# A nanobody against a bacterial DUF3168 domain-containing protein

The starting design was a nanobody (VHH) that laid its CDR3 loop along a strand of a bacterial DUF3168 domain-containing protein. Nothing was tested at the bench: all structures and effects on binding were computed.

Target sequence: MKMYKEFLVSFLQNLENELKLDIYPIKATIESKENFIVYEISNEEIVLSIDNKLLVKEIEISLTIYSKKYQKLRNIKEDLENLLFSIDKKPTDILIAGEDEENGFYHSNMFLTFKF

Starting nanobody: QVQLVESGGGLVQAGGSLRLSCAASGRTSSLRFMGWFRQAQGKEREFVATIRLGGGRAYYTNSVKGRFTISRDDATNTVYLQMNSLKPEDTAIYYCAAIVKGGRKYVTDADDYSYWGQGTQVTVSS

Backbone model:
């Protein structure tokens, strides 16, 4: 029970500190920000052994980057990617989605999978 | 292994509609995205649309946004591309493709798709 919840809190706090950006849960109301990240846990999977012992727990996190400026979006994406490969516990999968523009914001998604 | 089978291509007049289907079979549990690329004669294959399996989030290239809709049926491992308001420049061979889990992959990059269908021709006449 202990490891992945504590990891996720620390991981998100570290991203906020390193990127100098606020990270909000997907249902939060966000006002008057030019650049920010929204997160949600988009999947949880459990793999058991034939003895019903926990072998693996997988957590998928969706991160959506928002920016009013396209070049800033690109820079945040690059910085985030570099940070993901510098941390002690690296994601096993990174799926990087396309970019779009809506309501004055450029945005892009990443899906990160961590195994515990 | 995974097999992808497309259907639904054909000839249509400008302004018309077509619906493409792609059924996945085999070891499909490792698939994370399925989508469509197209290749017009004399051009490189280009991204059209892709959808996340299990989550339903979809992504489109700008030239089809608002006209094309990608959807999925997880029970049958099938994705669909509804193409409305078709233009002659949409004429191409349309390929279904799938991304498997593992590593770092860009959903708009053809090189990151592991499985491909044989393609289905879409021709839009003026």
């Amino acid at each position: 029970m202990k490891m992945y919840k504590e990891f996720l809190v620390s991981f998100l706090q570290n991203l906020e500190n390193e990127l100098k950006l606020d990270i909000y849960p997907i249902k939060a109301t966000i006002e008057s920000k030019e650049n920010f990240i929204v997160y949600e846990i988009s999947n949880e999977e459990i793999v058991l052994s034939i003895d019903n012992k926990l072998l693996v727990k997988e957590i998928e996190i969706s991160l959506t980057i928002y920016s009013k400026k396209y070049q800033k979006l690109r820079n945040i994406k690059e910085d985030l990617e570099n940070l993901l490969f510098s941390i002690d516990k690296k994601p096993t999968d990174i799926l990087i989605a396309g970019e779009d523009e809506e309501n004055g914001f450029y945005h892009s998604n990443m899906f990160l999978t961590f195994k515990f | 292994q995974v097999q992808l089978v497309e259907s639904g291509g054909g000839l249509v007049q400008a302004g018309g509609s077509l619906r493409l289907s792609c059924a996945a079979s085999g070891r499909t549990s490792s698939l994370r995205f399925m989508g469509w690329f197209r290749q017009a004669q004399g051009k490189e294959r280009e991204f059209v649309a892709t959808i996340r399996l299990g989550g339903g989030r979809a992504y489109y290239t700008n030239s089809v946004k608002g006209r094309f809709t990608i959807s999925r049926d997880d029970a049958t491992n099938t994705v669909y591309l509804q193409m409305n308001s078709l233009k002659p420049e949409d004429t191409a061979i349309y390929y279904c493709a799938a991304i498997v889990k593992g590593g770092r992959k860009y959903v708009t990059d053809a090189d990151d798709y592991s499985y491909w269908g044989q393609g289905t021709q879409v021709t839009v006449s003026s």

Residues are numbered sequentially along each chain, without an antibody scheme. In CDR3, binder Gly103, Lys105 and Val107 paired their backbone with that of target Thr92, Ile94 and Ile96, much like an added strand. Binder Arg104 and Tyr106 reached a target helix at Glu81. From CDR1 and CDR2, binder Arg32, Phe33, Arg52, Arg57 and Tyr59 covered a patch formed by target Leu95, Ala97, Asn109 and Phe111. Binder Arg52, Lys65 and Lys101 formed salt bridges with target Glu60, Asp100 and Glu58, respectively.

## Phe33Trp, Arg52Ile and Arg57Asn

The variant carrying Phe33Trp, Arg52Ile and Arg57Asn ranked far worse than the start. Binder Phe33 had rested on target Leu95 and Phe111, while the arginines had engaged target Glu60 and Asn109. The variant could not be placed reliably, so crowding by the larger ring and loss of the salt bridge were only possible causes.

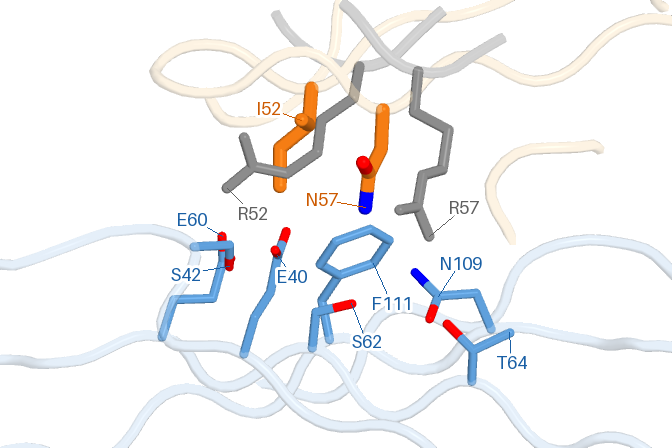
Arg57Asn and Arg52Ile near target Glu60, Asn109 and Phe111, with old side chains gray, new ones orange and target residues blue. The close-ups each come from a single predicted structure, whose polar contacts are dashed; a bond that most other predictions lack is treated as absent in the text.

## Ile99Tyr, Tyr106Phe and Thr108Gly

The calculation strongly disfavored Ile99Tyr, Tyr106Phe and Thr108Gly together. Binder Ile99 and Thr108 had only grazed the target, whereas Tyr106 had hydrogen-bonded to target Glu81. Phenylalanine lacks the necessary hydroxyl, but with three swaps and no dependable structure, that bond could not be blamed.

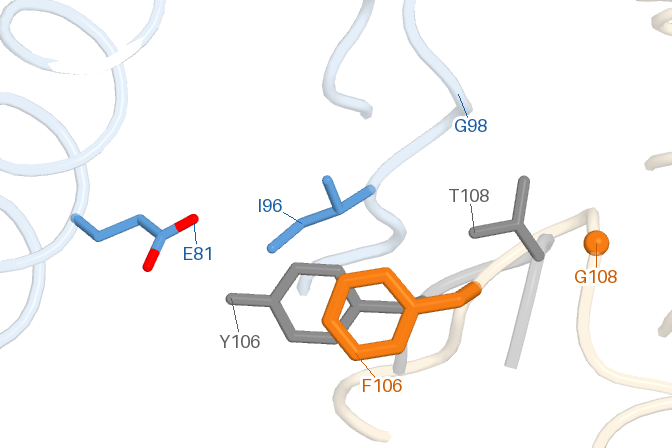
Tyr106Phe and Thr108Gly beside target Glu81, Ile96 and Gly98.

## Gly103Leu

Gly103Leu alone was expected to hurt. The glycine backbone had hydrogen-bonded to target Thr92, Asp93 and Ile94. No clear binding mode emerged for leucine; plausibly, so close an approach needed glycine's small size or its freedom to adopt unusual backbone angles.

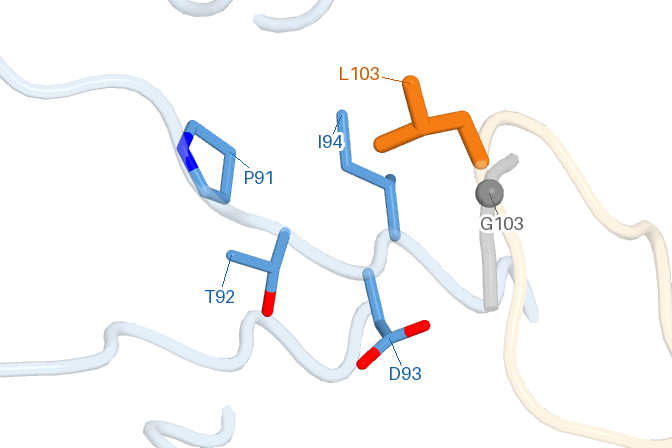
Gly103Leu against target Pro91, Thr92, Asp93 and Ile94.

## Tyr59Ile, Gly102Thr and Val107Thr

Combining Tyr59Ile, Gly102Thr and Val107Thr gave a predicted weaker binder. Binder Tyr59 had contacted target Ala97 and Asn109, the glycine had bonded to target Asp93, and the valine had lain against target Ile96 and Ala97. Losing a ring or putting a hydroxyl against nonpolar residues may have been costly, though the new contacts were unresolved.

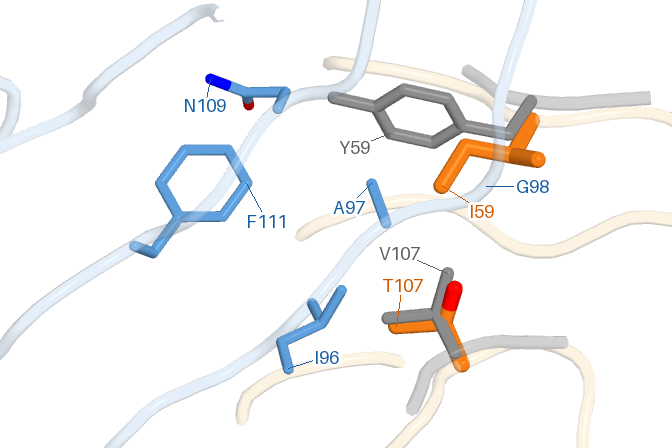
Val107Thr and Tyr59Ile near target Ile96, Ala97 and Asn109.

## Lys105Met

Lys105Met ranked worse, leaving the start as the running best. The lysine had bonded to target Ile94 and Ile96 through its backbone, which methionine could also do, so those contacts did not explain the result. The variant's placement was uncertain.

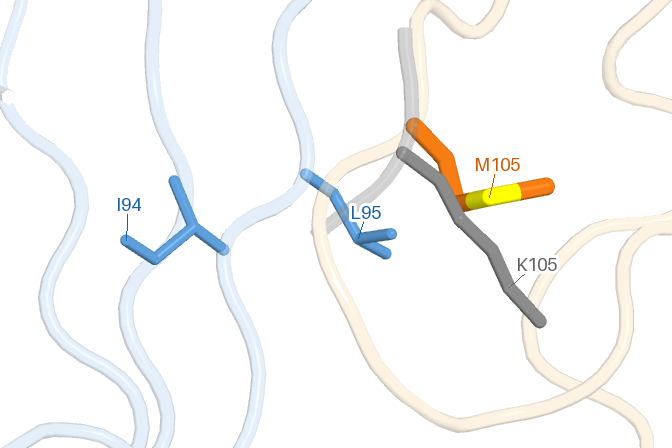
Lys105Met beside target Ile94 and Leu95.

## Tyr106Glu

Tyr106Glu ranked better and became the running best. The glutamate still leaned on target Ile96 but gave up the hydrogen bond to target Glu81, and binder Arg104 lost its contact with target Phe85. These changes offered no evident reason for the gain, although they showed that the tyrosine's hydrogen bond was dispensable in the model.

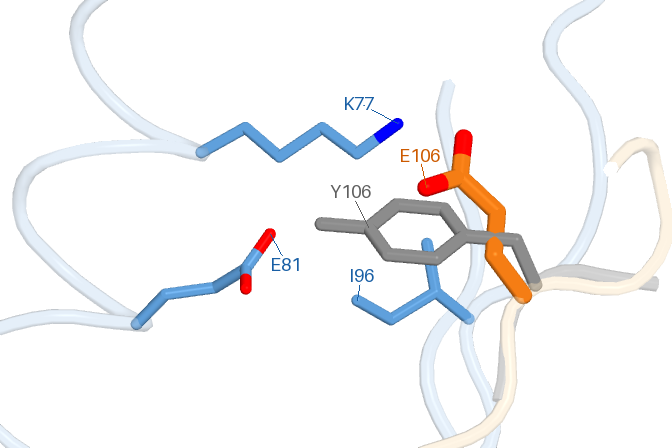
Tyr106Glu with target Lys77, Glu81 and Ile96.

## Leu31Val

Added to Tyr106Glu, Leu31Val left the ranking essentially unchanged and was not kept. Neither side chain at this CDR1 position made lasting contact with the target, consistent with a conservative swap outside the interface.

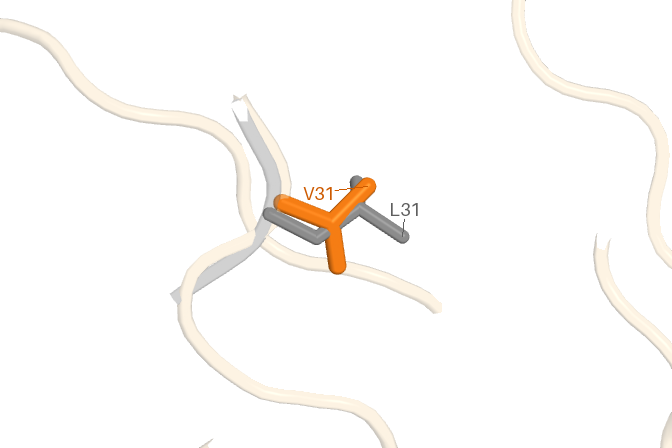
Leu31Val, with no target residue close enough to draw.

## Arg57Tyr, Ile99Leu and Val107Ile

Arg57Tyr, Ile99Leu and Val107Ile together ranked about level with the running best and were set aside. Binder Arg57 had by now only a glancing contact, whereas the tyrosine hydrogen-bonded to target Glu40 and lay against target Ser42 and Phe111. Both aliphatic swaps preserved their contacts. Elsewhere, target Glu58 exchanged binder Lys101 for Arg32, and binder Lys105 lost its packing with target Leu95. Gains and losses may have cancelled.

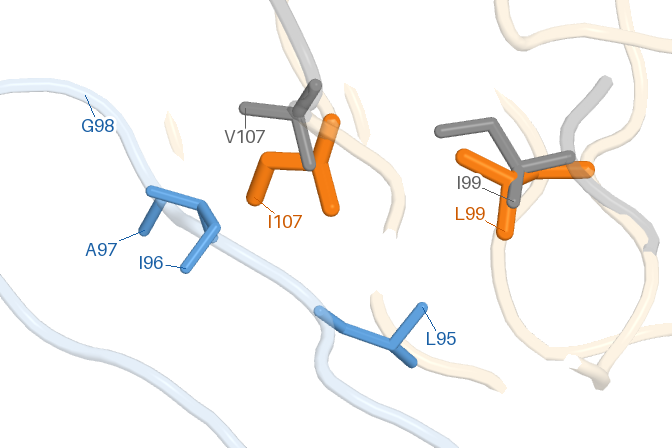
Val107Ile and Ile99Leu along target Leu95 to Gly98.

## Lys105Trp

Lys105Trp was expected to hurt badly. In the running best, the lysine paired with the target strand and rested on target Leu95; the tryptophan variant found no reliable position. Since methionine had also fared poorly, the positive charge may have mattered, with the bulky indole perhaps adding a penalty.

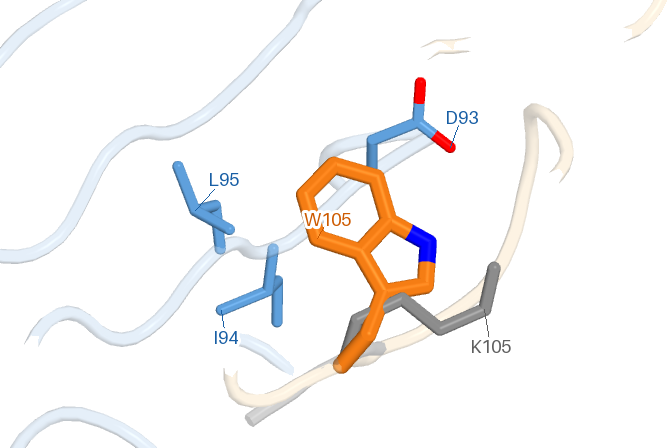
Lys105Trp beside target Asp93, Ile94 and Leu95.

## Arg52Tyr, Arg57Tyr and Lys101Ser

The calculation favored Arg52Tyr, Arg57Tyr and Lys101Ser, and all three joined Tyr106Glu in the running best. Binder Tyr52 replaced the salt bridge to target Glu60 with a hydrogen bond and stayed against target Phe111. Binder Tyr57 settled onto target Ala97, Asn109 and Phe111, a largely nonpolar surface suited to a flat ring.

Binder Ser101 relinquished the salt bridge to target Glu58, which binder Arg32 took over. Binder Tyr59 moved from target Ala97 and Asn109 to bond with the backbone of target Glu99. Better coverage of the patch was a plausible explanation, but this variant could not apportion the credit.

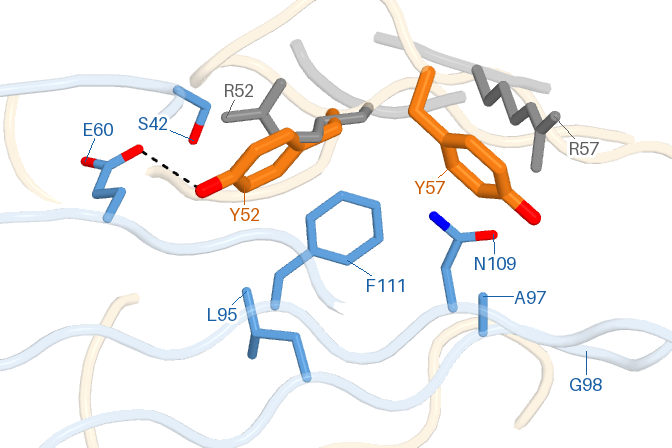
Arg52Tyr and Arg57Tyr over target Glu60, Ala97, Asn109 and Phe111.

## Tyr57Arg

The single reversion Tyr57Arg ranked worse. Arginine merely brushed target Asn109 and Phe111, binder Tyr59 returned to its earlier partners, and binder Arg32 lost target Glu58. This isolated a contribution from Tyr57, probably through both its own packing and the positioning of its neighbor.

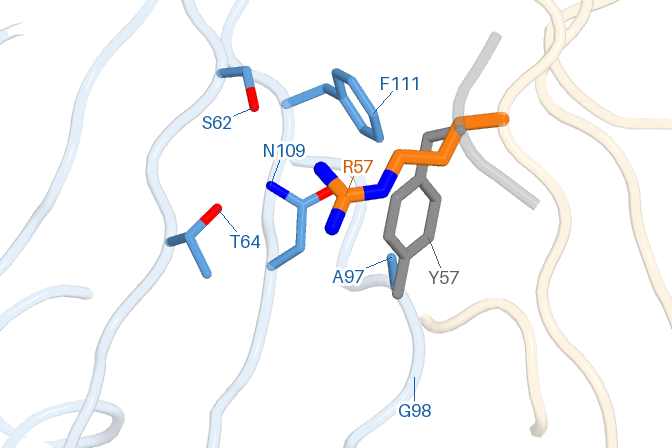
Tyr57Arg near target Ala97, Asn109 and Phe111.

## Leu31Val, Gly54Arg and Thr108Asp

Leu31Val, Gly54Arg and Thr108Asp made little predicted difference and were not adopted. Where glycine had hardly reached the target, binder Arg54 formed salt bridges with target Glu58 and Glu60. However, binder Arg32 lost its bridges to target Glu58 and Asp93, suggesting that ion pairs had been traded without net gain. Binder Val31 and Asp108 had no persistent partners.

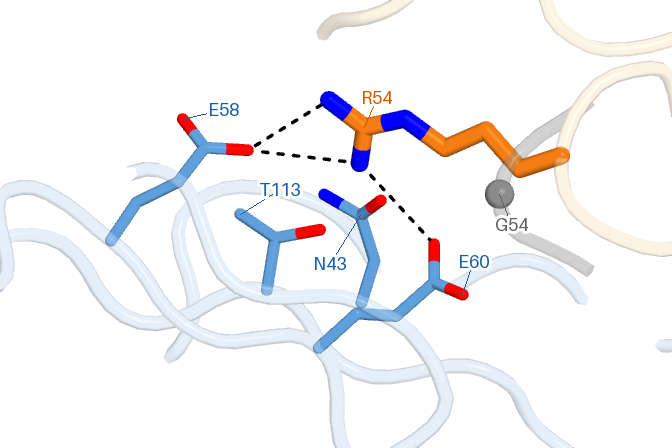
Gly54Arg with target Asn43, Glu58, Glu60 and Thr113.

## Tyr57Lys, Tyr59Phe and Gly102Ser

With Tyr57Lys, Tyr59Phe and Gly102Ser, the nanobody was expected to be a weaker binder. Binder Lys57 retained target Asn109 and Phe111 but not Ala97, and the phenylalanine, lacking a hydroxyl, lost the bond to target Glu99. Binder Ser102 kept its backbone bond to target Asp93, while binder Arg104 came away from target Phe85 and Ile94. New hydrogen bonds to target Ser42 and Asp93 apparently did not compensate.

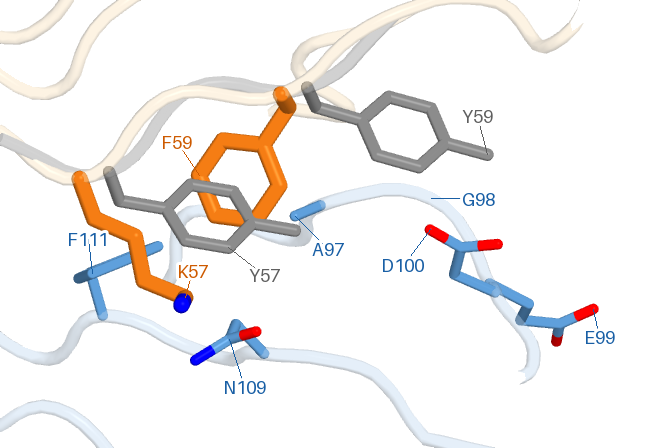
Tyr59Phe and Tyr57Lys near target Ala97, Glu99, Asn109 and Phe111.

## Tyr52Phe, Ser101Lys and Val107Ile

The calculation was indifferent to Tyr52Phe, Ser101Lys and Val107Ile, so the running best stood. Binder Phe52 stayed on target Phe111 without hydrogen-bonding to target Glu60, and isoleucine reproduced the valine's contacts. Binder Lys101 sat near the like-charged target Lys115, and binder Arg32 lost target Glu58. These apparent drawbacks were either minor or offset.

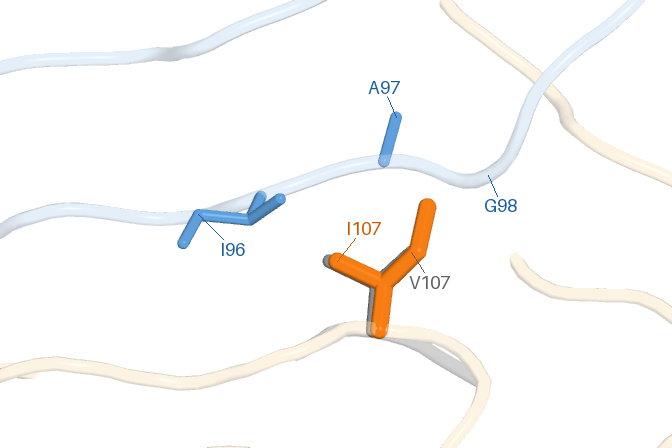
Val107Ile against target Ile96, Ala97 and Gly98.

## Gly54Ala, Arg104Tyr and Val107Arg

The combination of Gly54Ala, Arg104Tyr and Val107Arg ranked far worse. Binder Gly54 had been peripheral, but Arg104 had both paired with target Glu81 and packed against target Phe85 and Ile94. Tyrosine could not supply that charge, and arginine at binder position 107 brought one to a nonpolar site. Either might have explained the result, but no trustworthy complex was obtained.

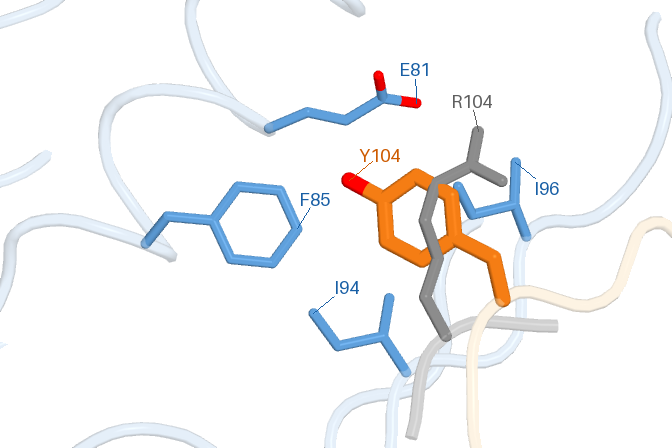
Arg104Tyr among target Glu81, Phe85, Ile94 and Ile96.

## Tyr52Arg, Gly56Asp and Ser101Ala

Tyr52Arg, Gly56Asp and Ser101Ala were jointly expected neither to help nor to hurt, and were not carried forward. Binder Arg52 regained its salt bridge to target Glu60, bonded to target Ser42 and still covered target Phe111. The other two positions contributed little contact before or after. Arginine and tyrosine thus seemed comparable at binder position 52.

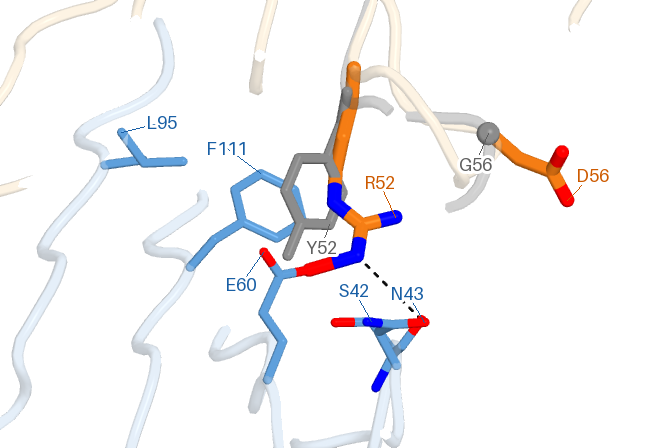
Tyr52Arg and Gly56Asp near target Ser42, Glu60 and Phe111.

## Ile99Tyr, Ser101Asn and Gly103Lys

A much weaker binder was predicted for Ile99Tyr, Ser101Asn and Gly103Lys. Binder Ile99 and Ser101 had only skimmed the target, while Gly103 had paired with target Thr92 and Ile94. The new arrangement was uncertain. Replacing that glycine had already hurt on its own, but Ile99Tyr had also appeared in a strongly disfavored variant, leaving both suspect.

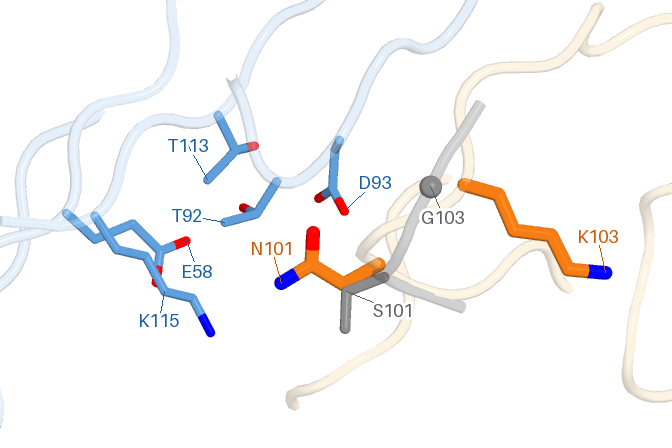
Gly103Lys and Ser101Asn, laid onto the earlier design's pose, near target Glu58, Thr92, Asp93 and Lys115.

## Tyr57Ile, Val107Glu and Thr108Ser

Tyr57Ile, Val107Glu and Thr108Ser were disfavored as a set. Of the tyrosine's partners, binder Ile57 kept only target Phe111. Binder Glu107 preserved the backbone pairing and bonded to target Gly98 but no longer packed against target Ile96, and binder Ser108 made no lasting contact. Binder Phe33 also left target Phe111, so thinner nonpolar coverage was a likely contributor.

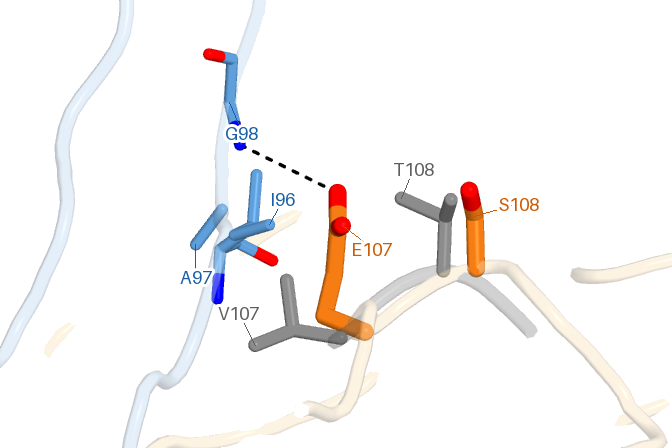
Val107Glu and Thr108Ser beside target Ile96, Ala97 and Gly98.

## Arg52Tyr, Arg57Tyr, Lys101Ser and Tyr106Glu together

The best design overall carried Arg52Tyr, Arg57Tyr, Lys101Ser and Tyr106Glu. It ranked far better than the start, and its interface was predicted with moderate confidence.

Final nanobody: QVQLVESGGGLVQAGGSLRLSCAASGRTSSLRFMGWFRQAQGKEREFVATIYLGGGYAYYTNSVKGRFTISRDDATNTVYLQMNSLKPEDTAIYYCAAIVSGGRKEVTDADDYSYWGQGTQVTVSS

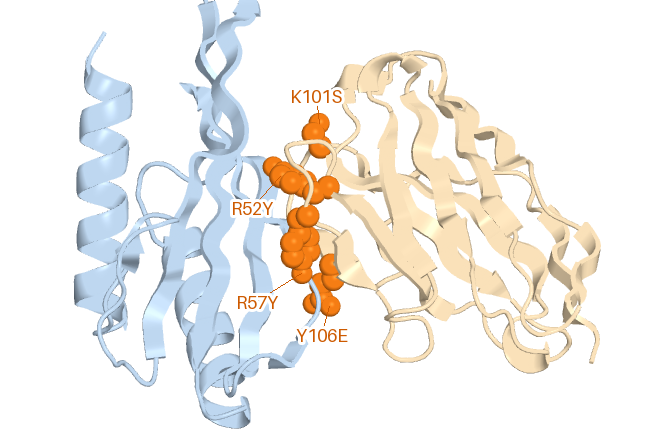
The whole final complex, with the target pale blue, the binder pale orange and the side chains that differ from the start as orange spheres.

## What this target wants from a binder

The predictions favored a CDR3 backbone paired with the target strand from Thr92 to Ile96. Along that stretch, the binder did best with glycine at 103, lysine at 105 and a branched nonpolar residue, valine or isoleucine, at 107. Binder Arg104 supplied both packing and a charge for target Glu81, though it was never varied alone. Glutamate was preferred to tyrosine at binder position 106, for reasons the contacts left open.

Over the target patch around Leu95 and Phe111, the predictions favored aromatic coverage, most clearly by binder Tyr57, alongside Phe33 and Tyr59. Binder position 52 accepted tyrosine, phenylalanine or arginine in the combinations tried, and position 101 was similarly tolerant. Binder Arg32 and Lys65 met the target's acidic residues, but another arginine at 54 brought no evident gain.

The calculations argued against a large side chain at binder position 103, a hydrophobic replacement at 105 and loss of the ring at 57. Less directly, from combined swaps, they also discouraged a charge at 107 and tyrosine at 99.